Biochemist: The target is a DUF7684 family protein from Brevundimonas sp., or possibly one domain of it: MTLEVVFPLPVSYVHLTAGEKPVGTLPAAPFIAVIVGARSVEANWQSAVSHWLVENRCLYACSWGVDAEAWHDSIDWANLEADGFNVTEASHVMTTCHDEESLDEVFWFAGHATHHGVITLEHVLIVDISPEAREADMLSRYAQAQTLEDED

The starting minibinder is: NRRKEIEKFEEVAAKFNSIAMKNILDYLKSLFDELEAIISSGSSSAESKAKISLLKRIIFRNLKVFKRYKDRLEKKLQ

Backbone model:
Amino acid sequence: MTLEVVFPLPVSYVHLTAGEKPVGTLPAAPFIAVIVGARSVEANWQSAVSHWLVENRCLYACSWGVDAEAWHDSIDWANLEADGFNVTEASHVMTTCHDEESLDEVFWFAGHATHHGVITLEHVLIVDISPEAREADMLSRYAQAQTLEDED
Amino acid sequence: NRRKEIEKFEEVAAKFNSIAMKNILDYLKSLFDELEAIISSGSSSAESKAKISLLKRIIFRNLKVFKRYKDRLEKKLQ
């Protein structure tokens, strides 16, 4: 079933400025988020972004970069709160922390290797936590990463 | 009260990890079944070889994810 999905998955991009209300066009269907952390952020803001993603149908979050483990935990927490601490397979958000990998490896993973178990995931959203927007750069890196050979 | 809150969260987090690990294991089983089916077919076409290579890479990446979830769950239970 999963190999009938067209790989690599299509991608879109949102830039978030730390401390500001998260805004942007999110995929209409359930999606994979790749959270690219360029710098540390305040925990309450991190929580707000995590709730925003979960409440808007993020079902798989791949964190990379600065505070990747904290982002992973923040998404898990937002998932629990959104579900009222009533864990279900359909609403469970898969989370992976990629602190020992290159961003290219994470982009390949998001484009080819994710699975939710209940919901088909057909779109990747790059969530760029950076001082300034880098849309063309990030989309180009995503595309290039899909053709890179396995480094391990 | 904060201690009780932390203990509640730890119990629910462990359940989350169990769901995640089950999802990964089920996916891995399906990937291995698909790989075995291609190999058993005896096909040596370029399409079959590319699919085998892709499946092996997806399996490898998901084994790493499973190991990380397992390690995190074991650390939390210590």

How does it sit?

Structural biologist: It lays two helices on the target. On the first, Phe16 nestles among target Asn79, Leu80, Val87 and His92. The second reaches target Trp108, Phe109 and the Thr95–Cys97 strand, with arginines facing acidic side chains. All structures and outcomes here are computed predictions, not measurements.

Biochemist: What does the first step, I19F/K51M, do?

Structural biologist: Ile19 rests on target Val87, Glu89 and His92; Lys51 grazes target Leu3. The ranking is essentially unchanged. Phe19 adds target Thr88 to no evident benefit, and Met51 has no steady partner. We keep the parent sequence, our best so far, until something outranks it.

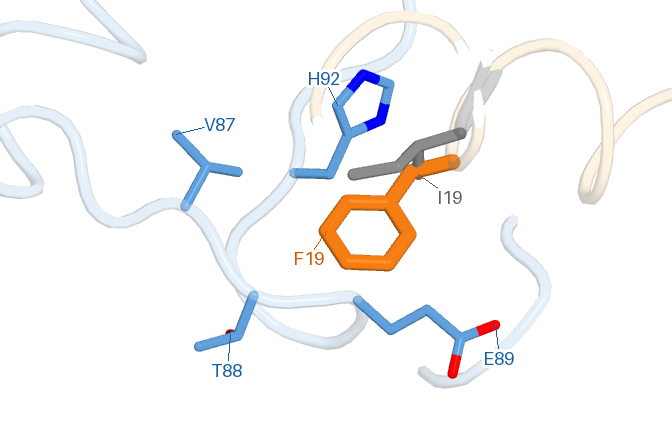
I19F beside target Val87, Thr88, Glu89 and His92, with the old side chain gray, the new one orange and target residues blue. Each close-up shows one of several predicted models, with close polar atoms joined by dashes; a bond that most other predictions lack is treated as absent in the text.

Biochemist: And L31K/N62Q?

Structural biologist: Leu31 has no lasting target contact, while Asn62 hydrogen-bonds to the backbone of target Ala113. The pair scores below the parent sequence. Gln62 keeps that bond and Lys31 finds no partner, so their contacts leave the drop unexplained.

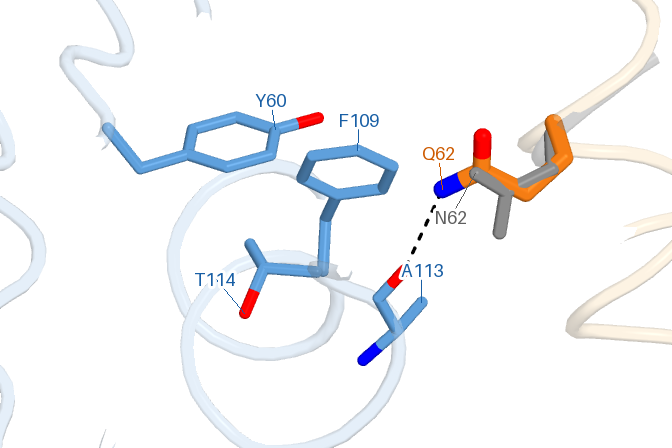
N62Q with target Tyr60, Phe109, Ala113 and Thr114.

Biochemist: What about F9I/I19V/R57D/R68E?

Structural biologist: Phe9 brushes target Trp77, and Ile19 covers the Val87 loop. Arg57 meets target Trp108, Leu148 and Asp150; Arg68 bonds to target Cys97 and Glu100. This ranks far worse, with no reliable placement. Putting carboxylates near acidic residues may cause repulsion, though no substitution is isolated.

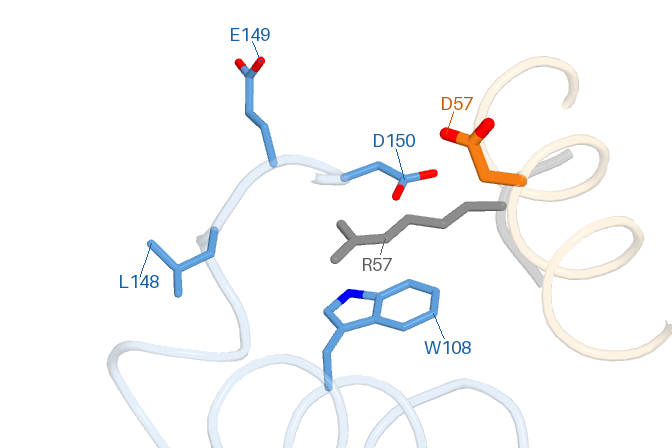
R57D laid onto the earlier pose, near target Trp108, Leu148, Glu149 and Asp150.

Biochemist: How does F9Y/K64R fare?

Structural biologist: Phe9 only skims target Trp77, and Lys64 pairs with target Asp152. The calculation is indifferent. Tyr9 settles against Trp77 and Arg64 switches to target Glu101, apparently trading one salt bridge for another.

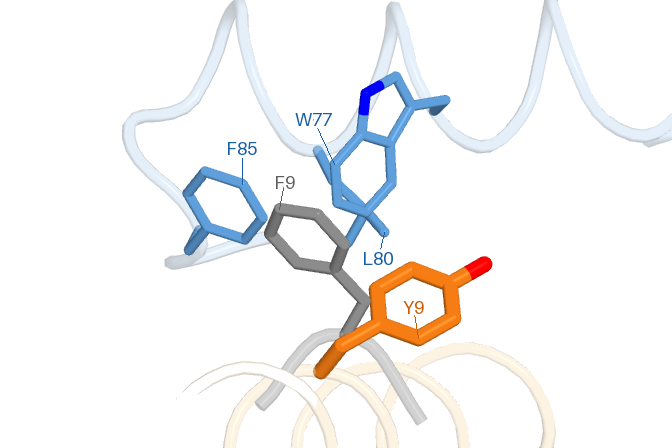
F9Y with target Trp77, Leu80 and Phe85.

Biochemist: And V12I/I38V/R61K/R72K?

Structural biologist: Val12 touches target Phe85; Ile38 has no steady partner. Arg61 engages target Glu101, Glu105, Trp108 and Phe109, and Arg72 target Glu69, His72 and Asp73. The result is about even. Ile12 loses its contact, but both lysines still form salt bridges, which may preserve the arginines' role.

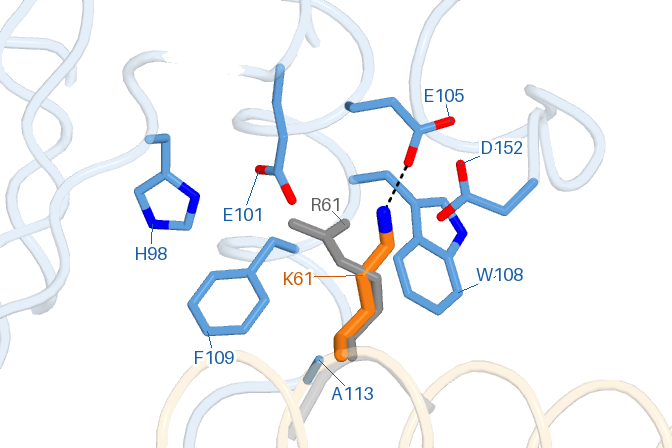
R61K among target Glu101, Glu105, Trp108, Phe109 and Asp152.

Biochemist: What happens with F16W/E34A?

Structural biologist: Phe16 fills its niche by target Leu80, and Glu34 leans on target Leu3. The variant scores level with the parent sequence. Trp16 stays in the niche and hydrogen-bonds to target Asn79, suggesting room for a larger ring. Ala34 just reaches target Met1.

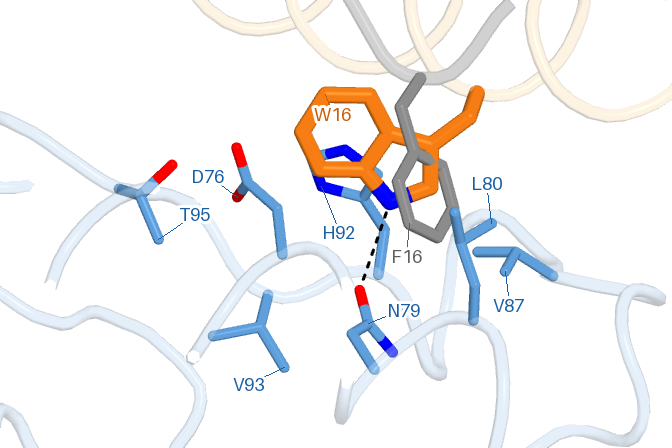
F16W with target Asp76, Asn79, Leu80, Val87 and His92.

Biochemist: And F16L/R57G/R61H/R72I?

Structural biologist: These replace that same phenylalanine and the arginines facing target Asp150, Glu101 and Asp73. The set is strongly disfavored and yields no trustworthy pose. Losing a ring and so much positive charge together may be too costly, and glycine could weaken the helix.

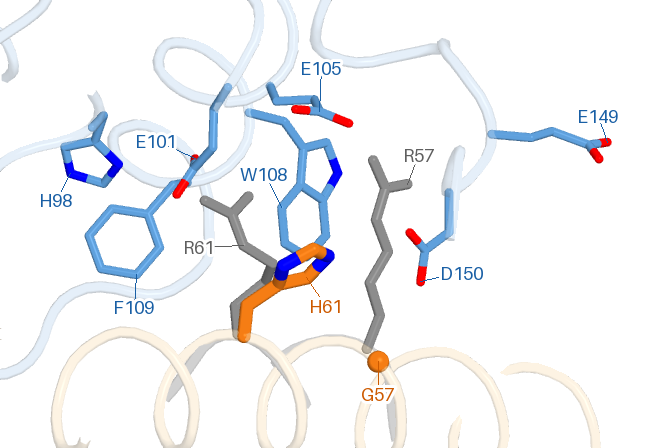
R61H and R57G laid onto the earlier pose, near target Glu101, Trp108, Phe109 and Asp150.

Biochemist: What of F16Q/L31Y?

Structural biologist: Phe16 spans target Asn79, Leu80, Val87 and His92; Leu31 lacks a regular partner. The change is expected to hurt. Gln16 hydrogen-bonds to target Asp76 and Asn79 but abandons Val87 and His92, while Tyr31 reaches target Leu3. Polar bonds may poorly replace a ring's coverage, though Tyr31 could also contribute.

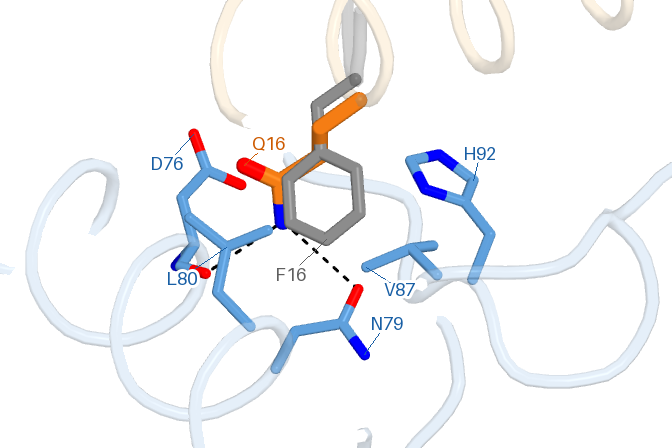
F16Q with target Asp76, Asn79, Leu80, Val87 and His92.

Biochemist: How about F9M/I19L?

Structural biologist: Phe9 sits at the fringe of target Trp77, and Ile19 against target Val87, Glu89 and His92. This scores above the parent sequence and replaces it. Met9 has no steady contact and Leu19 retains only His92, so contacts don't explain the gain. Both new residues suit helices, which might matter.

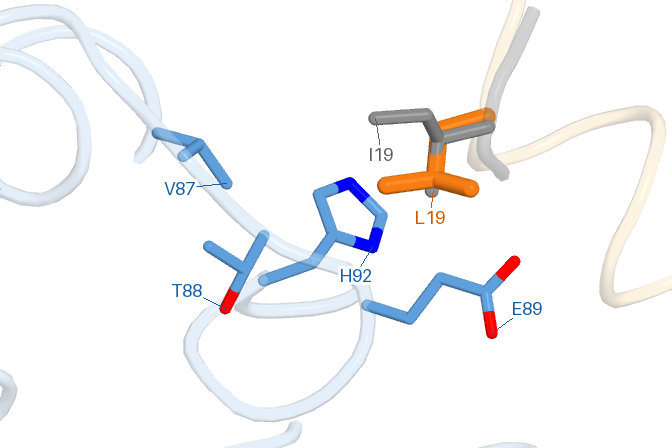
I19L with target Val87, Thr88, Glu89 and His92.

Biochemist: And A13F/A20Q/S30E/R68Q?

Structural biologist: Ala13 and Ser30 have no stable target contacts. Ala20 touches target Met94, and Arg68 now engages target Cys97 and Asp99. The calculation favors the set, and all four carry forward. Phe13 covers target Trp77 and Leu80. Gln20 keeps Met94 and hydrogen-bonds to target Asp76 and the Val93 backbone. Glu30 meets target Met1, while Gln68 keeps the Cys97 backbone bond without a salt bridge. Added nonpolar burial and hydrogen bonding plausibly help, but the credit can't be divided.

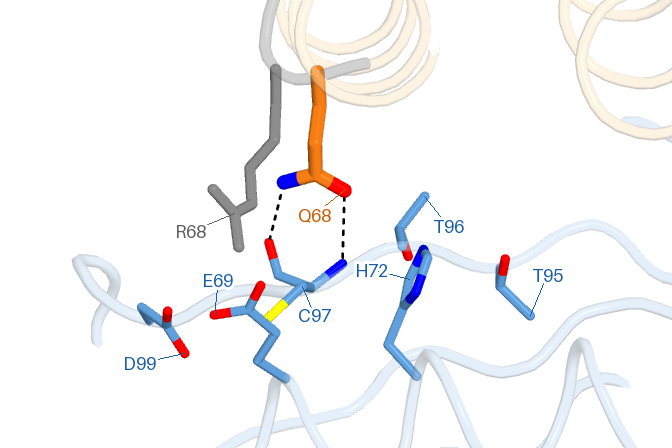
R68Q near target Thr95, Thr96, Cys97 and Asp99.

Biochemist: What does N23Q/L54R do?

Structural biologist: Asn23 lies against target Met94 and His116, hydrogen-bonding to His92 and the His115 and Gly117 backbones. Leu54 rests on target Trp108. The pair ranks worse. Gln23 retains only His92 and Gly117, and Arg54 leaves Trp108 for target Phe7 and His112. The longer amide may fit less snugly, or the lost leucine contact may matter.

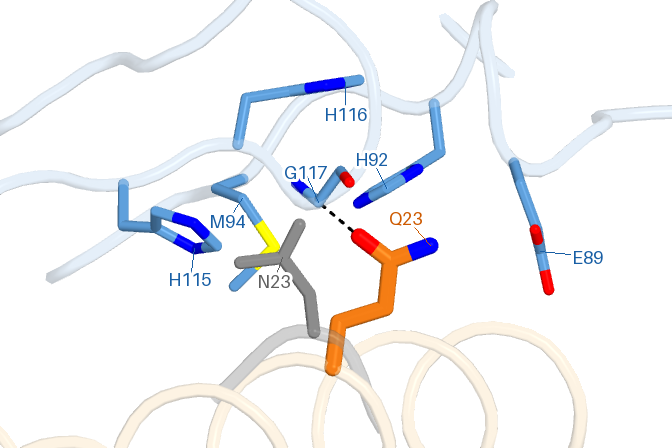
N23Q with target His92, Met94, His115, His116 and Gly117.

Biochemist: And L31N/R57G?

Structural biologist: Leu31 now grazes target Leu3. Arg57 lies along target Trp108 and bonds to Asp150 and the Leu148 backbone. This is disfavored. Asn31 has no steady partner, and Gly57 hardly reaches Trp108 or Asp150. Lost contact or weakened helices could be responsible, since both new residues are poor helix formers.

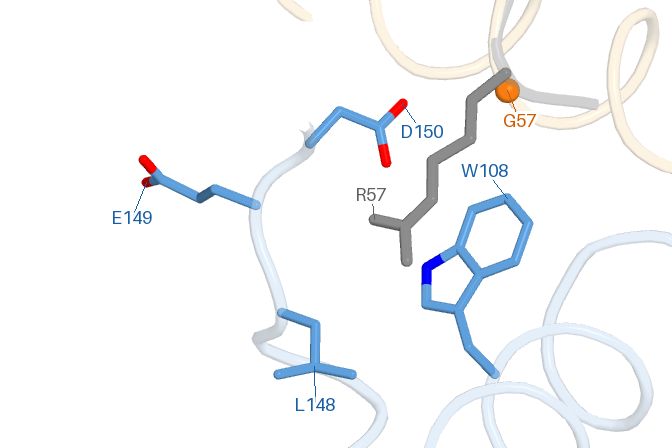
R57G with target Trp108, Leu148, Glu149 and Asp150.

Biochemist: What about F13W/Q20M/E34Y/Q68L?

Structural biologist: Phe13 covers target Trp77 and Leu80, and Glu34 skims the target's N-terminus. Gln20 bonds to target Asp76 and Val93, Gln68 to target Cys97. The variant scores far below the parent sequence, without a dependable pose. Methionine and leucine cannot make those side-chain hydrogen bonds, and the larger rings might crowd the interface.

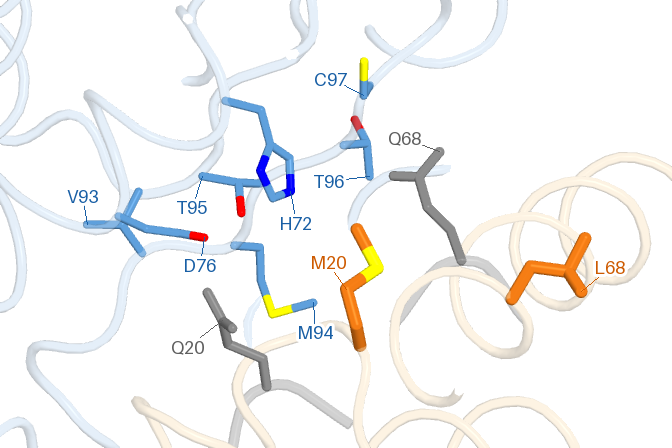
Q68L and Q20M laid onto the earlier pose, near target Asp76, Val93, Met94 and Cys97.

Biochemist: And I24V/L73I?

Structural biologist: Ile24 touches target Met94; Leu73 has no consistent partner. The ranking hardly moves. Val24 draws back from Met94 and Ile73 stays unengaged, suggesting that this contact is secondary.

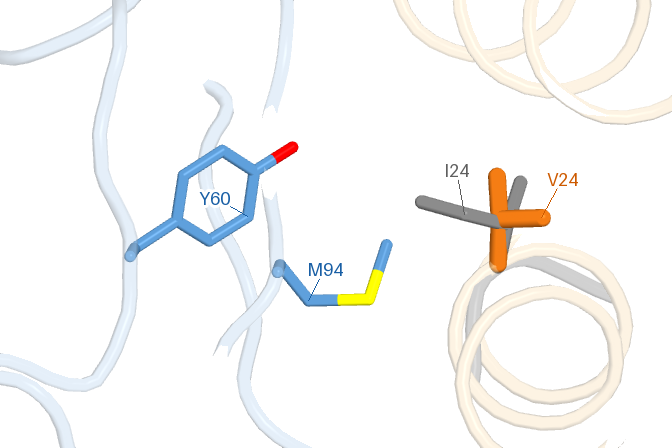
I24V with target Tyr60 and Met94.

Biochemist: How does L19A/N23V/R57I/R72E fare?

Structural biologist: Leu19 now lies along target Val87, Thr88, Glu89 and His92, and Asn23 bonds to His92 and the His115 loop. Arg57 pairs with target Asp150, Arg72 with target Glu69 and Asp73. This is expected to hurt badly, and no convincing placement emerges. Shrinking Leu19 while removing Asn23's amide may undermine the first helix's hold, although the arginine substitutions could contribute.

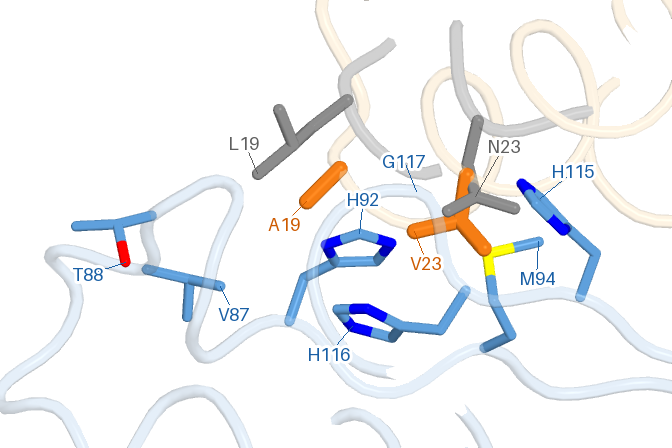
N23V and L19A laid onto the earlier pose, near target Val87, His92, Met94 and His115.

Biochemist: And E34D/R57A/R61Y/R72D?

Structural biologist: Glu34 brushes the target's N-terminus, and the arginines form salt bridges to target Asp150, Glu101, Glu69 and Asp73. The calculation finds little difference. Asp34 hydrogen-bonds to target Thr2, Ala57 still touches target Trp108, and Asp72 makes almost no contact. Tyr61 covers target Trp108 and Phe109 and bonds to Glu105. So those salt bridges look dispensable, at least with these possible compensations.

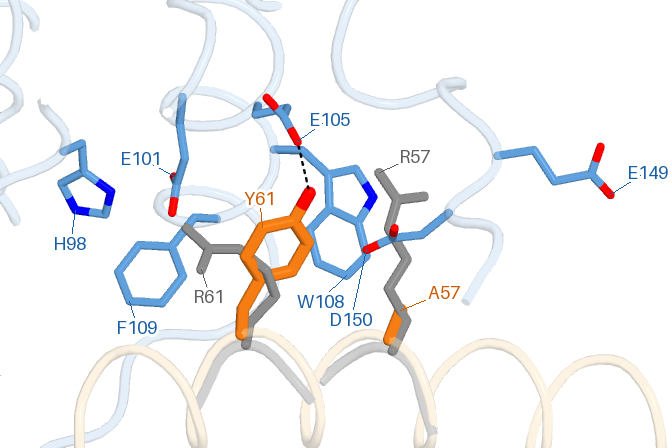
R61Y and R57A with target Glu101, Glu105, Trp108, Phe109 and Asp150.

Biochemist: What happens with S53K/R61H?

Structural biologist: Ser53 has no steady contact, while Arg61 meets target Glu101 and Phe109. The pair is neither favored nor disfavored. Lys53 pairs with target Glu149, and His61 lies against target Trp108 and Phe109. Covering those rings may matter more than charge at position 61.

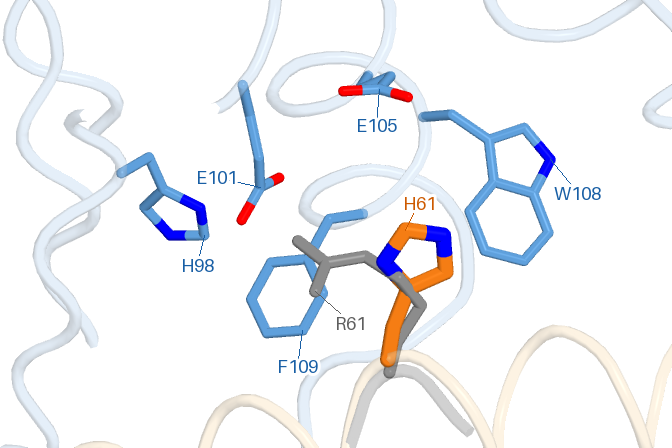
R61H with target Glu101, Glu105, Trp108 and Phe109.

Biochemist: Which design ranks best overall?

Structural biologist: The one carrying F9M/A13F/I19L/A20Q/S30E/R68Q, which scores above the start and has a confidently predicted interface: NRRKEIEKMEEVFAKFNSLQMKNILDYLKELFDELEAIISSGSSSAESKAKISLLKRIIFRNLKVFKQYKDRLEKKLQ

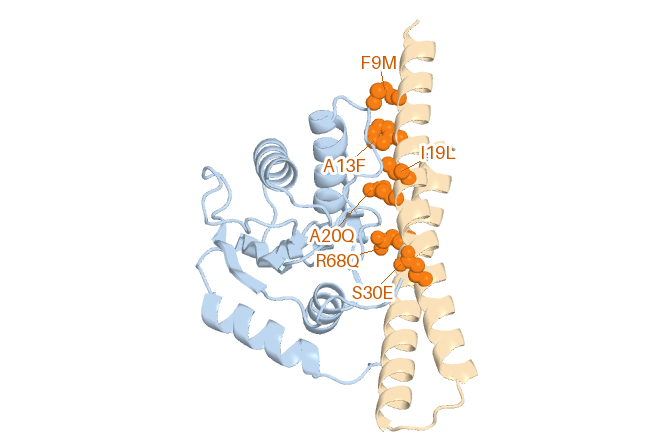
The final complex, with the target pale blue, the binder pale orange and side chains that differ from the start as orange spheres.

Biochemist: So what does this target want from a binder?

Structural biologist: The predictions favor nonpolar coverage of target Trp77, Leu80 and the Val87 loop: phenylalanine at binder position 13, an aromatic ring at 16 and leucine at 19. They favor amides at binder positions 20, 23, 62 and 68, where Gln20, Asn23, Asn62 and Gln68 all reach target backbone. Binder Tyr69 bonds to target Thr95, though it is never varied. Target Trp108 and Phe109 suit binder Leu54 and a long or aromatic side chain at 61, while individual salt bridges seem negotiable.

The predictions argue against glutamine at binder position 16, glycine at 57, lengthening Asn23 or Asn62, and stripping several polar contacts from both helices at once. Every variant replacing binder Leu31 also ranks worse, despite its scant target contact. All these substitutions come in groups, so each preference remains an inference.